The target is a DUF2934 domain-containing protein from Chromatiaceae.

Target sequence: MTAETFTVTSPNAEERHSMIAVAAYFLAEQRGFLPGEAERDWELAEHQIECMLERLRQAGKPTEGLSATDIRNALRLLSD

Starting nanobody (VHH), numbered sequentially along the chain: EVQLQASGGGLVQPGGSLRLSCAASGIIFELVRMSWYRQAPGKQREVVATILGPSYTEYQDSVEGRFTISRDMAKNTVYLQMNSLKPEDTAVYFCNAVERARDWNSYWGQGTQVTVSS

The predicted pose of the binder on its target:
Amino acid sequence: MTAETFTVTSPNAEERHSMIAVAAYFLAEQRGFLPGEAERDWELAEHQIECMLERLRQAGKPTEGLSATDIRNALRLLSD
Amino acid sequence: EVQLQASGGGLVQPGGSLRLSCAASGIIFELVRMSWYRQAPGKQREVVATILGPSYTEYQDSVEGRFTISRDMAKNTVYLQMNSLKPEDTAVYFCNAVERARDWNSYWGQGTQVTVSS
């Protein structure tokens, strides 16, 4: 019996933007919304979301249907 | 600057429904978080529902399953559909928005009264 083929779909650009925006908000919240850092919050969020998505792909887990809690958890695992 | 105008409150019987609206206007870059808060007499203002981006939602336990937050991205409007209303939901409801621009900015609307009584 052949194993079922699992196709992992990547988020489209709109979905990716939305995840990044959520992550950027959470990072800004953790910093206490210090002024002048919104661009850096966004840039870090982009990196963290790409890392989260890659970990899911490597684990064979879906990348759609993620919740805000899933994003918060990913940020905690990746925090420096 | 972003201005928020909340509306849709009123008097309703227990078990009834209301839909609150909060329209954002002014110079808007990106509203990343929109939320509904409520404040009952003698109590602290508490968050009821939050929407991050177009569809990432979070709810207070006491309203989950009864209230639904949503937004119309084109109209810069957030909604709170309130079903199965209880007297405990009686409060002034406020909308809040967090914008990402050069800085993170937060804005509040004026409240709209919701009264649930028989």
């Amino acid at each position: 019996m052949t194993a079922e083929t699992f196709t992992v779909t990547s988020p489209n650009a709109e979905e990716r933007h939305s995840m990044i925006a959520v992550a950027a908000y959470f990072l800004a919240e953790q910093r206490g919304f210090l002024p002048g850092e919104a661009e850096r919050d966004w840039e870090l969020a982009e990196h963290q979301i790409e890392c989260m998505l890659e970990r899911l792909r490597q684990a064979g887990k879906p990348t759609e249907g993620l919740s805000a809690t899933d994003i918060r958890n990913a940020l905690r695992l990746l925090s420096d | 600057e972003v201005q928020l105008q909340a509306s849709g409150g009123g008097l309703v019987q227990p078990g009834g429904s209301l839909r609150l609206s909060c329209a954002a206007s002014g110079i808007i870059f990106e509203l990343v978080r929109m939320s509904w808060y409520r404040q009952a007499p003698g109590k602290q203002r508490e968050v009821v529902a939050t929407i991050l981006g177009p569809s990432y939602t979070e709810y207070q336990d006491s309203v989950e399953g009864r209230f639904t937050i949503s937004r119309d991205m084109a109209k810069n409007t957030v909604y709170l559909q309130m079903n199965s209303l209880k007297p405990e939901d009686t409060a002034v409801y406020f909308c809040n928005a967090v914008e990402r621009a050069r800085d993170w900015n937060s804005y509040w609307g004026q409240g709209t009264q919701v009264t649930v009584s028989s």

All structures and outcomes here are computed predictions, and none has been confirmed by experiment.

## Round 1: L52V

Q: The binder's L52, in CDR2, rests against the target's V22, Y25 and F26. What does L52V do?

A: It ranks far lower than the starting design, and the complex can no longer be placed with confidence. Valine is shorter and probably cannot reach across this hydrophobic patch.

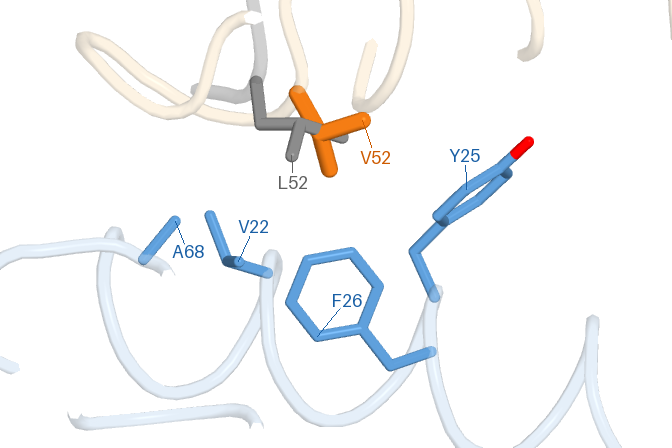
L52V beside target V22, Y25 and F26, with the old side chain in gray, the new one in orange and target residues in blue. Each close-up shows one of several predicted models, with close polar atoms joined by dashes; the text follows the consensus of the predictions, so the two can differ.

## Round 2: D103G

Q: In CDR3, the binder's D103 hydrogen-bonds to the backbone of target G36. How does D103G fare?

A: It is expected to hurt badly, and no reliable binding arrangement emerges. Glycine has no side chain to make that bond and may also loosen the loop.

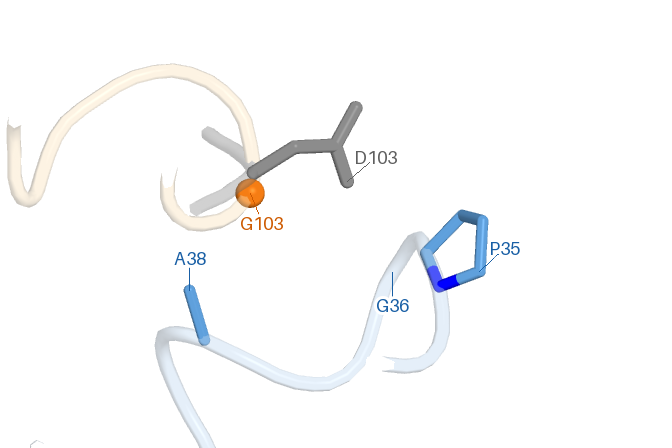
D103G near target P35, G36 and A38.

## Round 3: R100V

Q: The binder's R100, also in CDR3, lies against target W42. What happens with R100V?

A: The design ranks much lower, with its position on the target uncertain. Arginine's long, flat-tipped side chain suits an aromatic ring, and valine is probably too short to substitute.

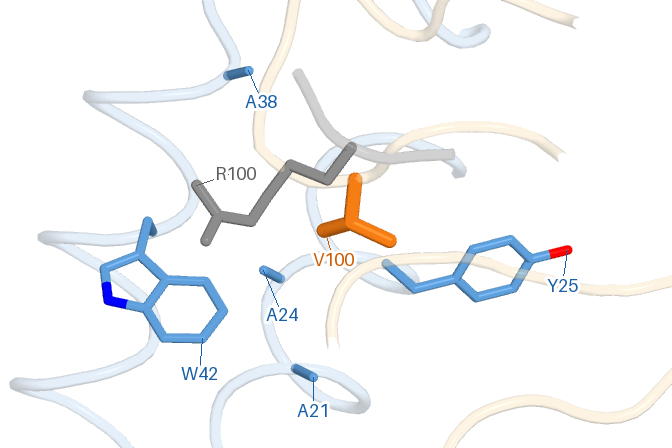
R100V with target Y25, A38 and W42.

## Round 4: R33E

Q: In CDR1, the binder's R33 both touches and hydrogen-bonds to target Y25. What is the effect of R33E?

A: This mutation is expected to hurt severely and gives no dependable model of the complex. Glutamate is shorter and reverses the charge, either of which could spoil the fit. The starting design remains the best so far.

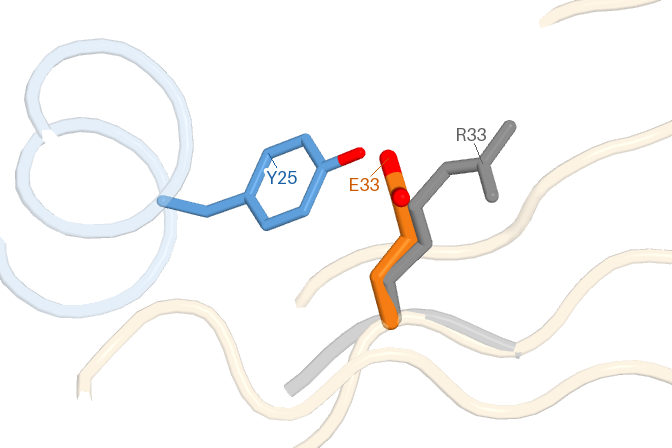
R33E near target Y25, with the variant overlaid on the earlier design's pose.

## Round 5: V32L/L52D/V98I/W104F

Q: The binder's V32 touches target A21, L52 covers the hydrophobic patch, and V98 meets target Y25. Its W104 nestles among target A24, Y25, A28, F33 and A38 and hydrogen-bonds to D41. How does V32L/L52D/V98I/W104F compare?

A: It ranks far lower, and the docking becomes uncertain. A charge on the hydrophobic patch and loss of the bond to target D41 are plausible causes, but the four mutations cannot be judged separately.

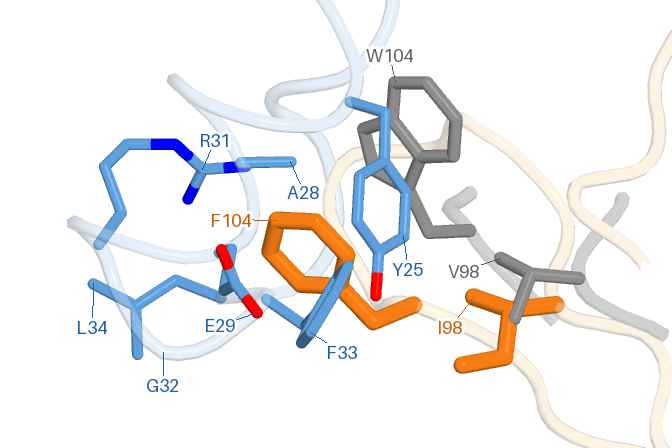
W104F and V98I near target Y25, A28 and F33, with the variant overlaid on the earlier design's pose.

## Round 6: W104Y

Q: The binder's W104 fills that mostly hydrophobic pocket while bonding to target D41. What does W104Y do alone?

A: It is expected to help, and becomes the best design so far. Y104 gives up target A24 but keeps the other pocket contacts and the D41 bond.

CDR1 also resettles. The binder's L31 now touches target S18 and A21, and its backbone bonds to Y25. Binder E30 loses its bond to target H17, V32 leaves target A21, and R33 loses its bond to target Y25. Tyrosine still offers a ring and a hydrogen-bond donor, so the gain may come from this resettling.

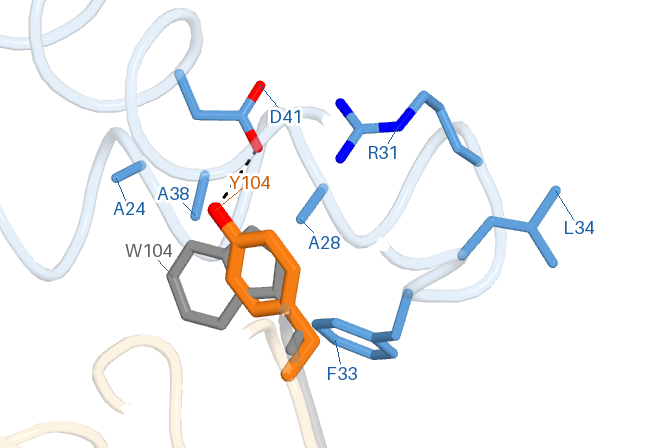
W104Y among target A24, A28, F33, A38 and D41.

## Round 7: Y56W

Q: In the W104Y design, the binder's Y56 in CDR2 contacts target V22, S67, A68 and I71. What follows from Y56W?

A: It ranks lower. W56 keeps target V22 and S67, adds S18 and M19, and bonds to the backbone of L66, but leaves A68 and I71. Binder L31 loses its target contacts, while E30 and V32 regain theirs. The larger ring may nudge the binder out of its previous fit.

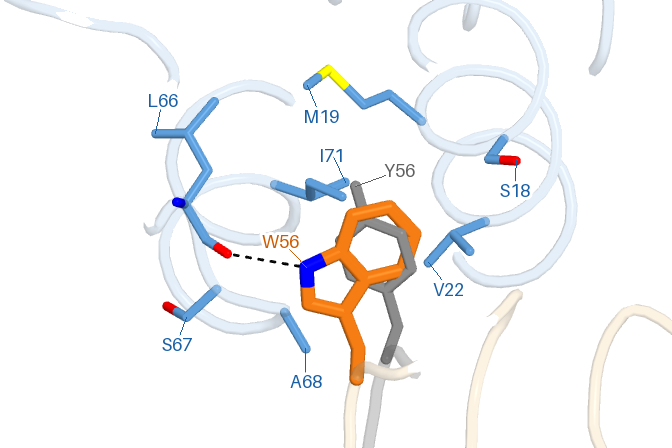
Y56W with target S18, M19, V22 and L66 through A68.

## Round 8: Y56L

Q: Starting again from binder Y56, against target V22, S67, A68 and I71, how does Y56L fare?

A: It is expected to hurt greatly, and no trustworthy placement is found. With the surrounding binder residues as they are, leucine may cover too little of this surface.

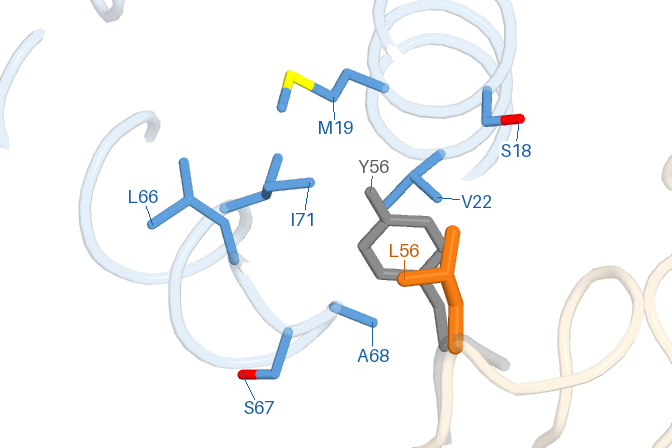
Y56L near target V22, S67, A68 and I71.

## Round 9: R33K/L52Y/D103Y/Y104S

Q: The binder's R33 now touches target Y25 and F33 and forms a salt bridge with E29. Binder L52 sits on the hydrophobic patch, D103 meets target P35 and G36, and Y104 occupies the pocket. What does R33K/L52Y/D103Y/Y104S do?

A: The combination ranks far below the best design so far, without a credible bound position. Serine probably leaves the pocket largely empty, and the aspartate that bonded to target G36 is gone, though no single mutation can be blamed.

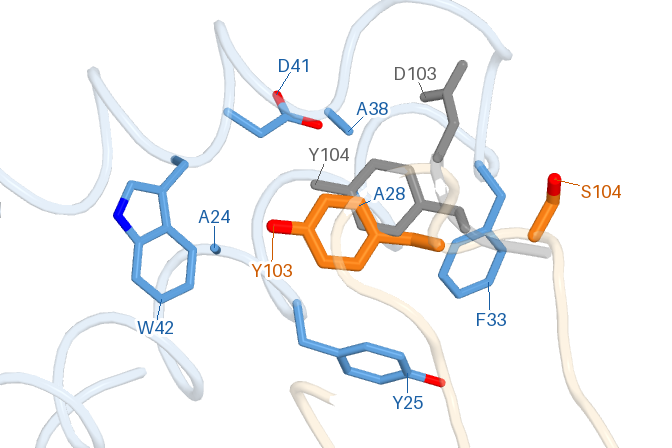
Y104S and D103Y near target Y25, F33, A38 and D41.

## Round 10: V32I/R33Y/Y56F/R100W

Q: The binder's V32 only grazes target Y25, while R33 and Y56 hold the contacts just described. Binder R100 touches target Y25 and W42 and hydrogen-bonds to Y25 and A38. How does V32I/R33Y/Y56F/R100W compare?

A: It is expected to hurt badly, leaving the complex poorly defined. Swapping both arginines for aromatics removes positive charge near an acidic stretch of the target, which is one possible cause among several.

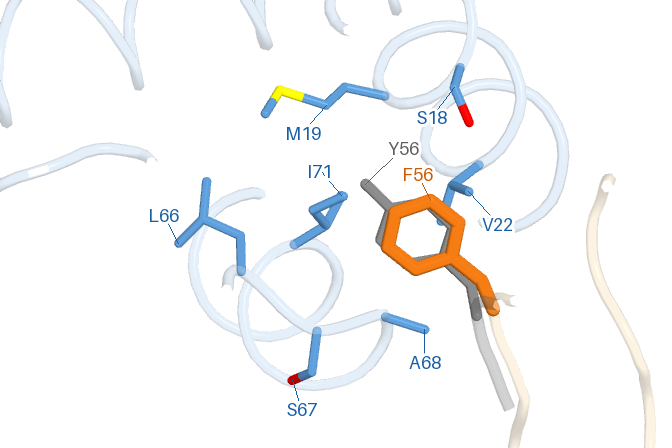
Y56F near target V22, S67, A68 and I71.

## Round 11: V98D

Q: In CDR3, the binder's V98 leans on target Y25 and F33, and its backbone bonds to Y25. What comes of V98D?

A: It ranks much lower and yields no convincing arrangement. Burying a carboxylate against two aromatic rings probably costs it water without offering enough in return.

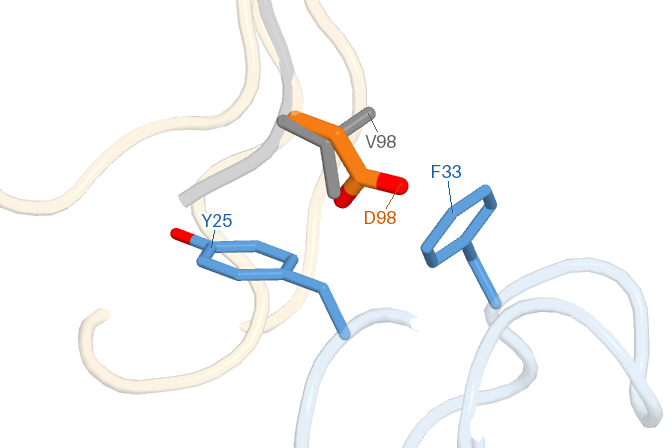
V98D beside target Y25 and F33, with the variant overlaid on the earlier design's pose.

## Round 12: Y104F

Q: The binder's Y104 touches target Y25, A28, F33 and A38 and bonds to D41. What is the result of Y104F?

A: The mutation is expected to hurt severely, and the binder's placement becomes unreliable. Only a hydroxyl is removed, which suggests that the bond to target D41 matters. Tryptophan and tyrosine can donate that bond, whereas phenylalanine cannot.

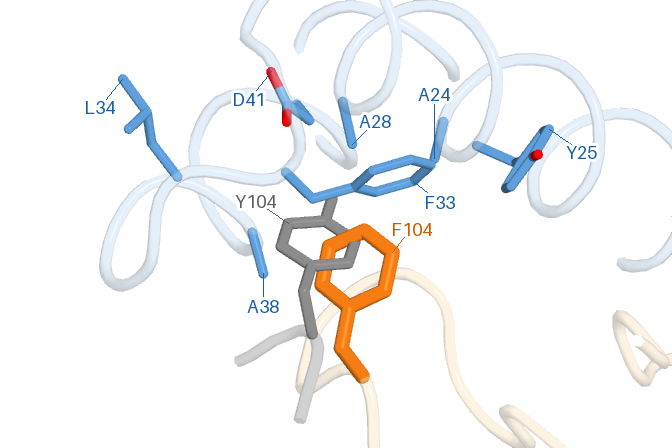
Y104F among target Y25, A28, F33, A38 and D41.

## Round 13: L31I

Q: The binder's L31 touches target S18 and A21, with a backbone bond to Y25. How does L31I fare?

A: It ranks lower, so W104Y remains the best design so far. I31 makes no lasting target contact. Binder R33 loses target E29 and F33, and binder E58 loses target F26, although E30 and V32 gain contacts. Isoleucine branches next to the backbone and may not suit this conformation of CDR1.

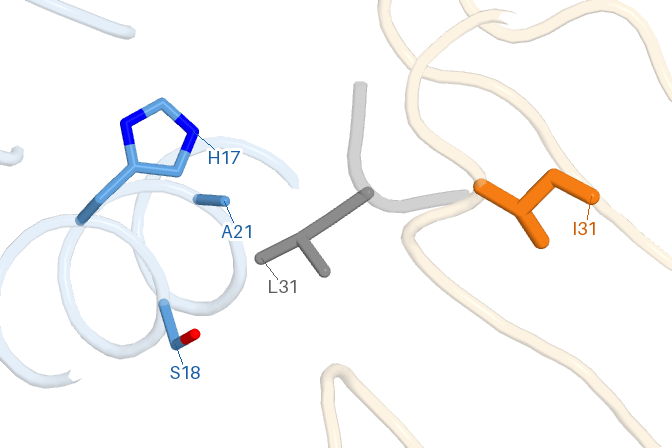
L31I near target H17, S18 and A21.

## Round 14: L52Y/P54S/Y56L/Y104W

Q: The binder's L52 touches target V22, Y25 and F26, and P54 has no steady partner. Binder Y56 meets target V22, S67, A68 and I71, and Y104 fills the pocket. What does L52Y/P54S/Y56L/Y104W do?

A: It ranks higher, and all four mutations are carried forward. The binder shifts on the target. Y52 lies against target A21, V22 and Y25, while L56 covers target S18, M19, V22 and A68. Binder positions 52, 54 and 55 all hydrogen-bond to target S18.

The restored W104 keeps the bond to target D41 and also reaches A24 and W42. Binder L31 loses its contacts, but E30 bonds to target H17 again and V32 meets target W42.

Y56L ranks far lower alone, as does the earlier combination containing L52Y. The mutations therefore seem to depend on their neighbours, perhaps because the larger residue at 52 and the smaller one at 56 complement each other. None can be credited individually.

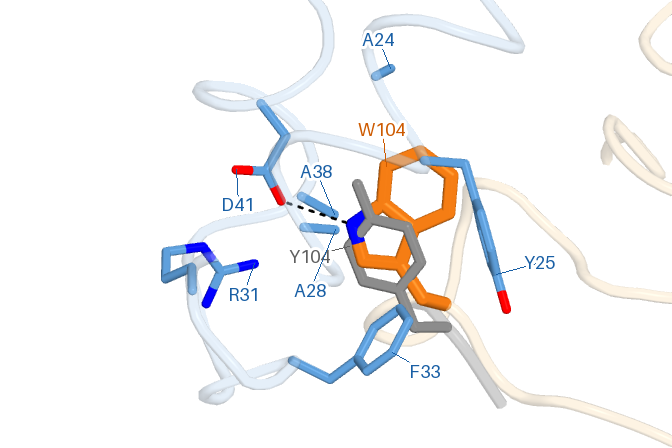
Y104W among target A24, Y25, A28, F33, A38 and D41.

## Round 15: E58D

Q: The binder's E58, in CDR2, forms a salt bridge with target R72. What happens with E58D?

A: It is expected to hurt and is not kept. D58 retains the salt bridge and touches target A68, and binder L56 adds target S67. These contacts do not explain the drop.

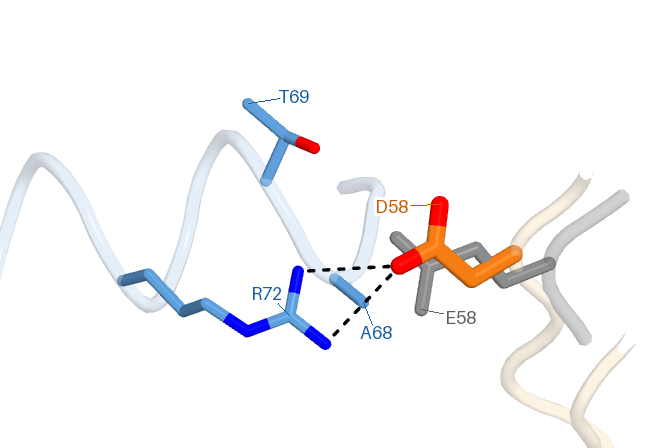
E58D near target A68, T69 and R72.

## Round 16: F29G

Q: The binder's F29, in CDR1, has no stable contact with the target. What is the effect of F29G?

A: It ranks higher and is kept. G29 makes no steady contact either. Binder R102 gains a backbone-to-backbone bond with target A38, while D103 stops touching target P35 and W104 leaves target Y25. The effect is presumably indirect, perhaps because glycine lets the loops settle differently.

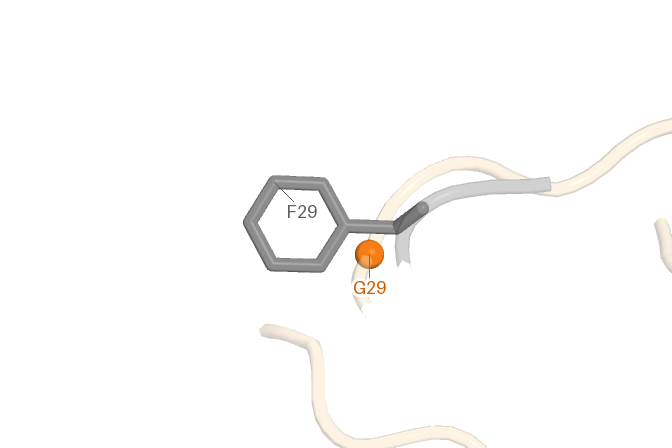
F29G, with no target residue close enough to be drawn.

## What the predictions favor

The best design overall is F29G/L52Y/P54S/Y56L, with W104 as in the original. It ranks far higher than the start, and its interface is predicted with confidence.

Final sequence: EVQLQASGGGLVQPGGSLRLSCAASGIIGELVRMSWYRQAPGKQREVVATIYGSSLTEYQDSVEGRFTISRDMAKNTVYLQMNSLKPEDTAVYFCNAVERARDWNSYWGQGTQVTVSS

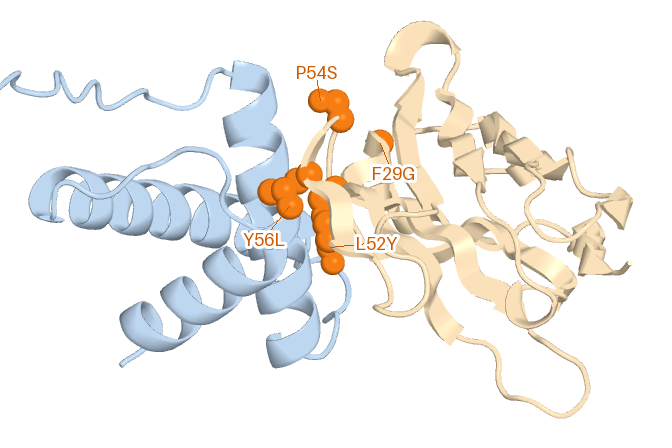
The final complex, with the target in pale blue, the binder in pale orange and side chains that differ from the start as orange spheres.

In CDR3, the predictions favor an aromatic hydrogen-bond donor at 104, tryptophan or tyrosine, to fill the pocket by target A28, F33 and A38 and reach D41. They also favor aspartate at 103 for the backbone of target G36, arginine at 100 for target W42 and E39, and nonpolar valine at 98 against target Y25.

In CDR2, they favor Y52, S54 and L56 as a set, covering the helix around target V22 and, with binder S55, bonding to target S18. Glutamate is preferred to aspartate at 58, opposite target R72, which binder Y52 also bonds to in the final model. In CDR1, R33 rests on target Y25, E30 bonds to target H17, and glycine is preferred to phenylalanine at 29.

The predictions argue against acidic residues at binder positions 33 and 98, shorter side chains at 52, 100 and 103, phenylalanine at 104, and replacing Y56 with leucine or tryptophan without changing its neighbours.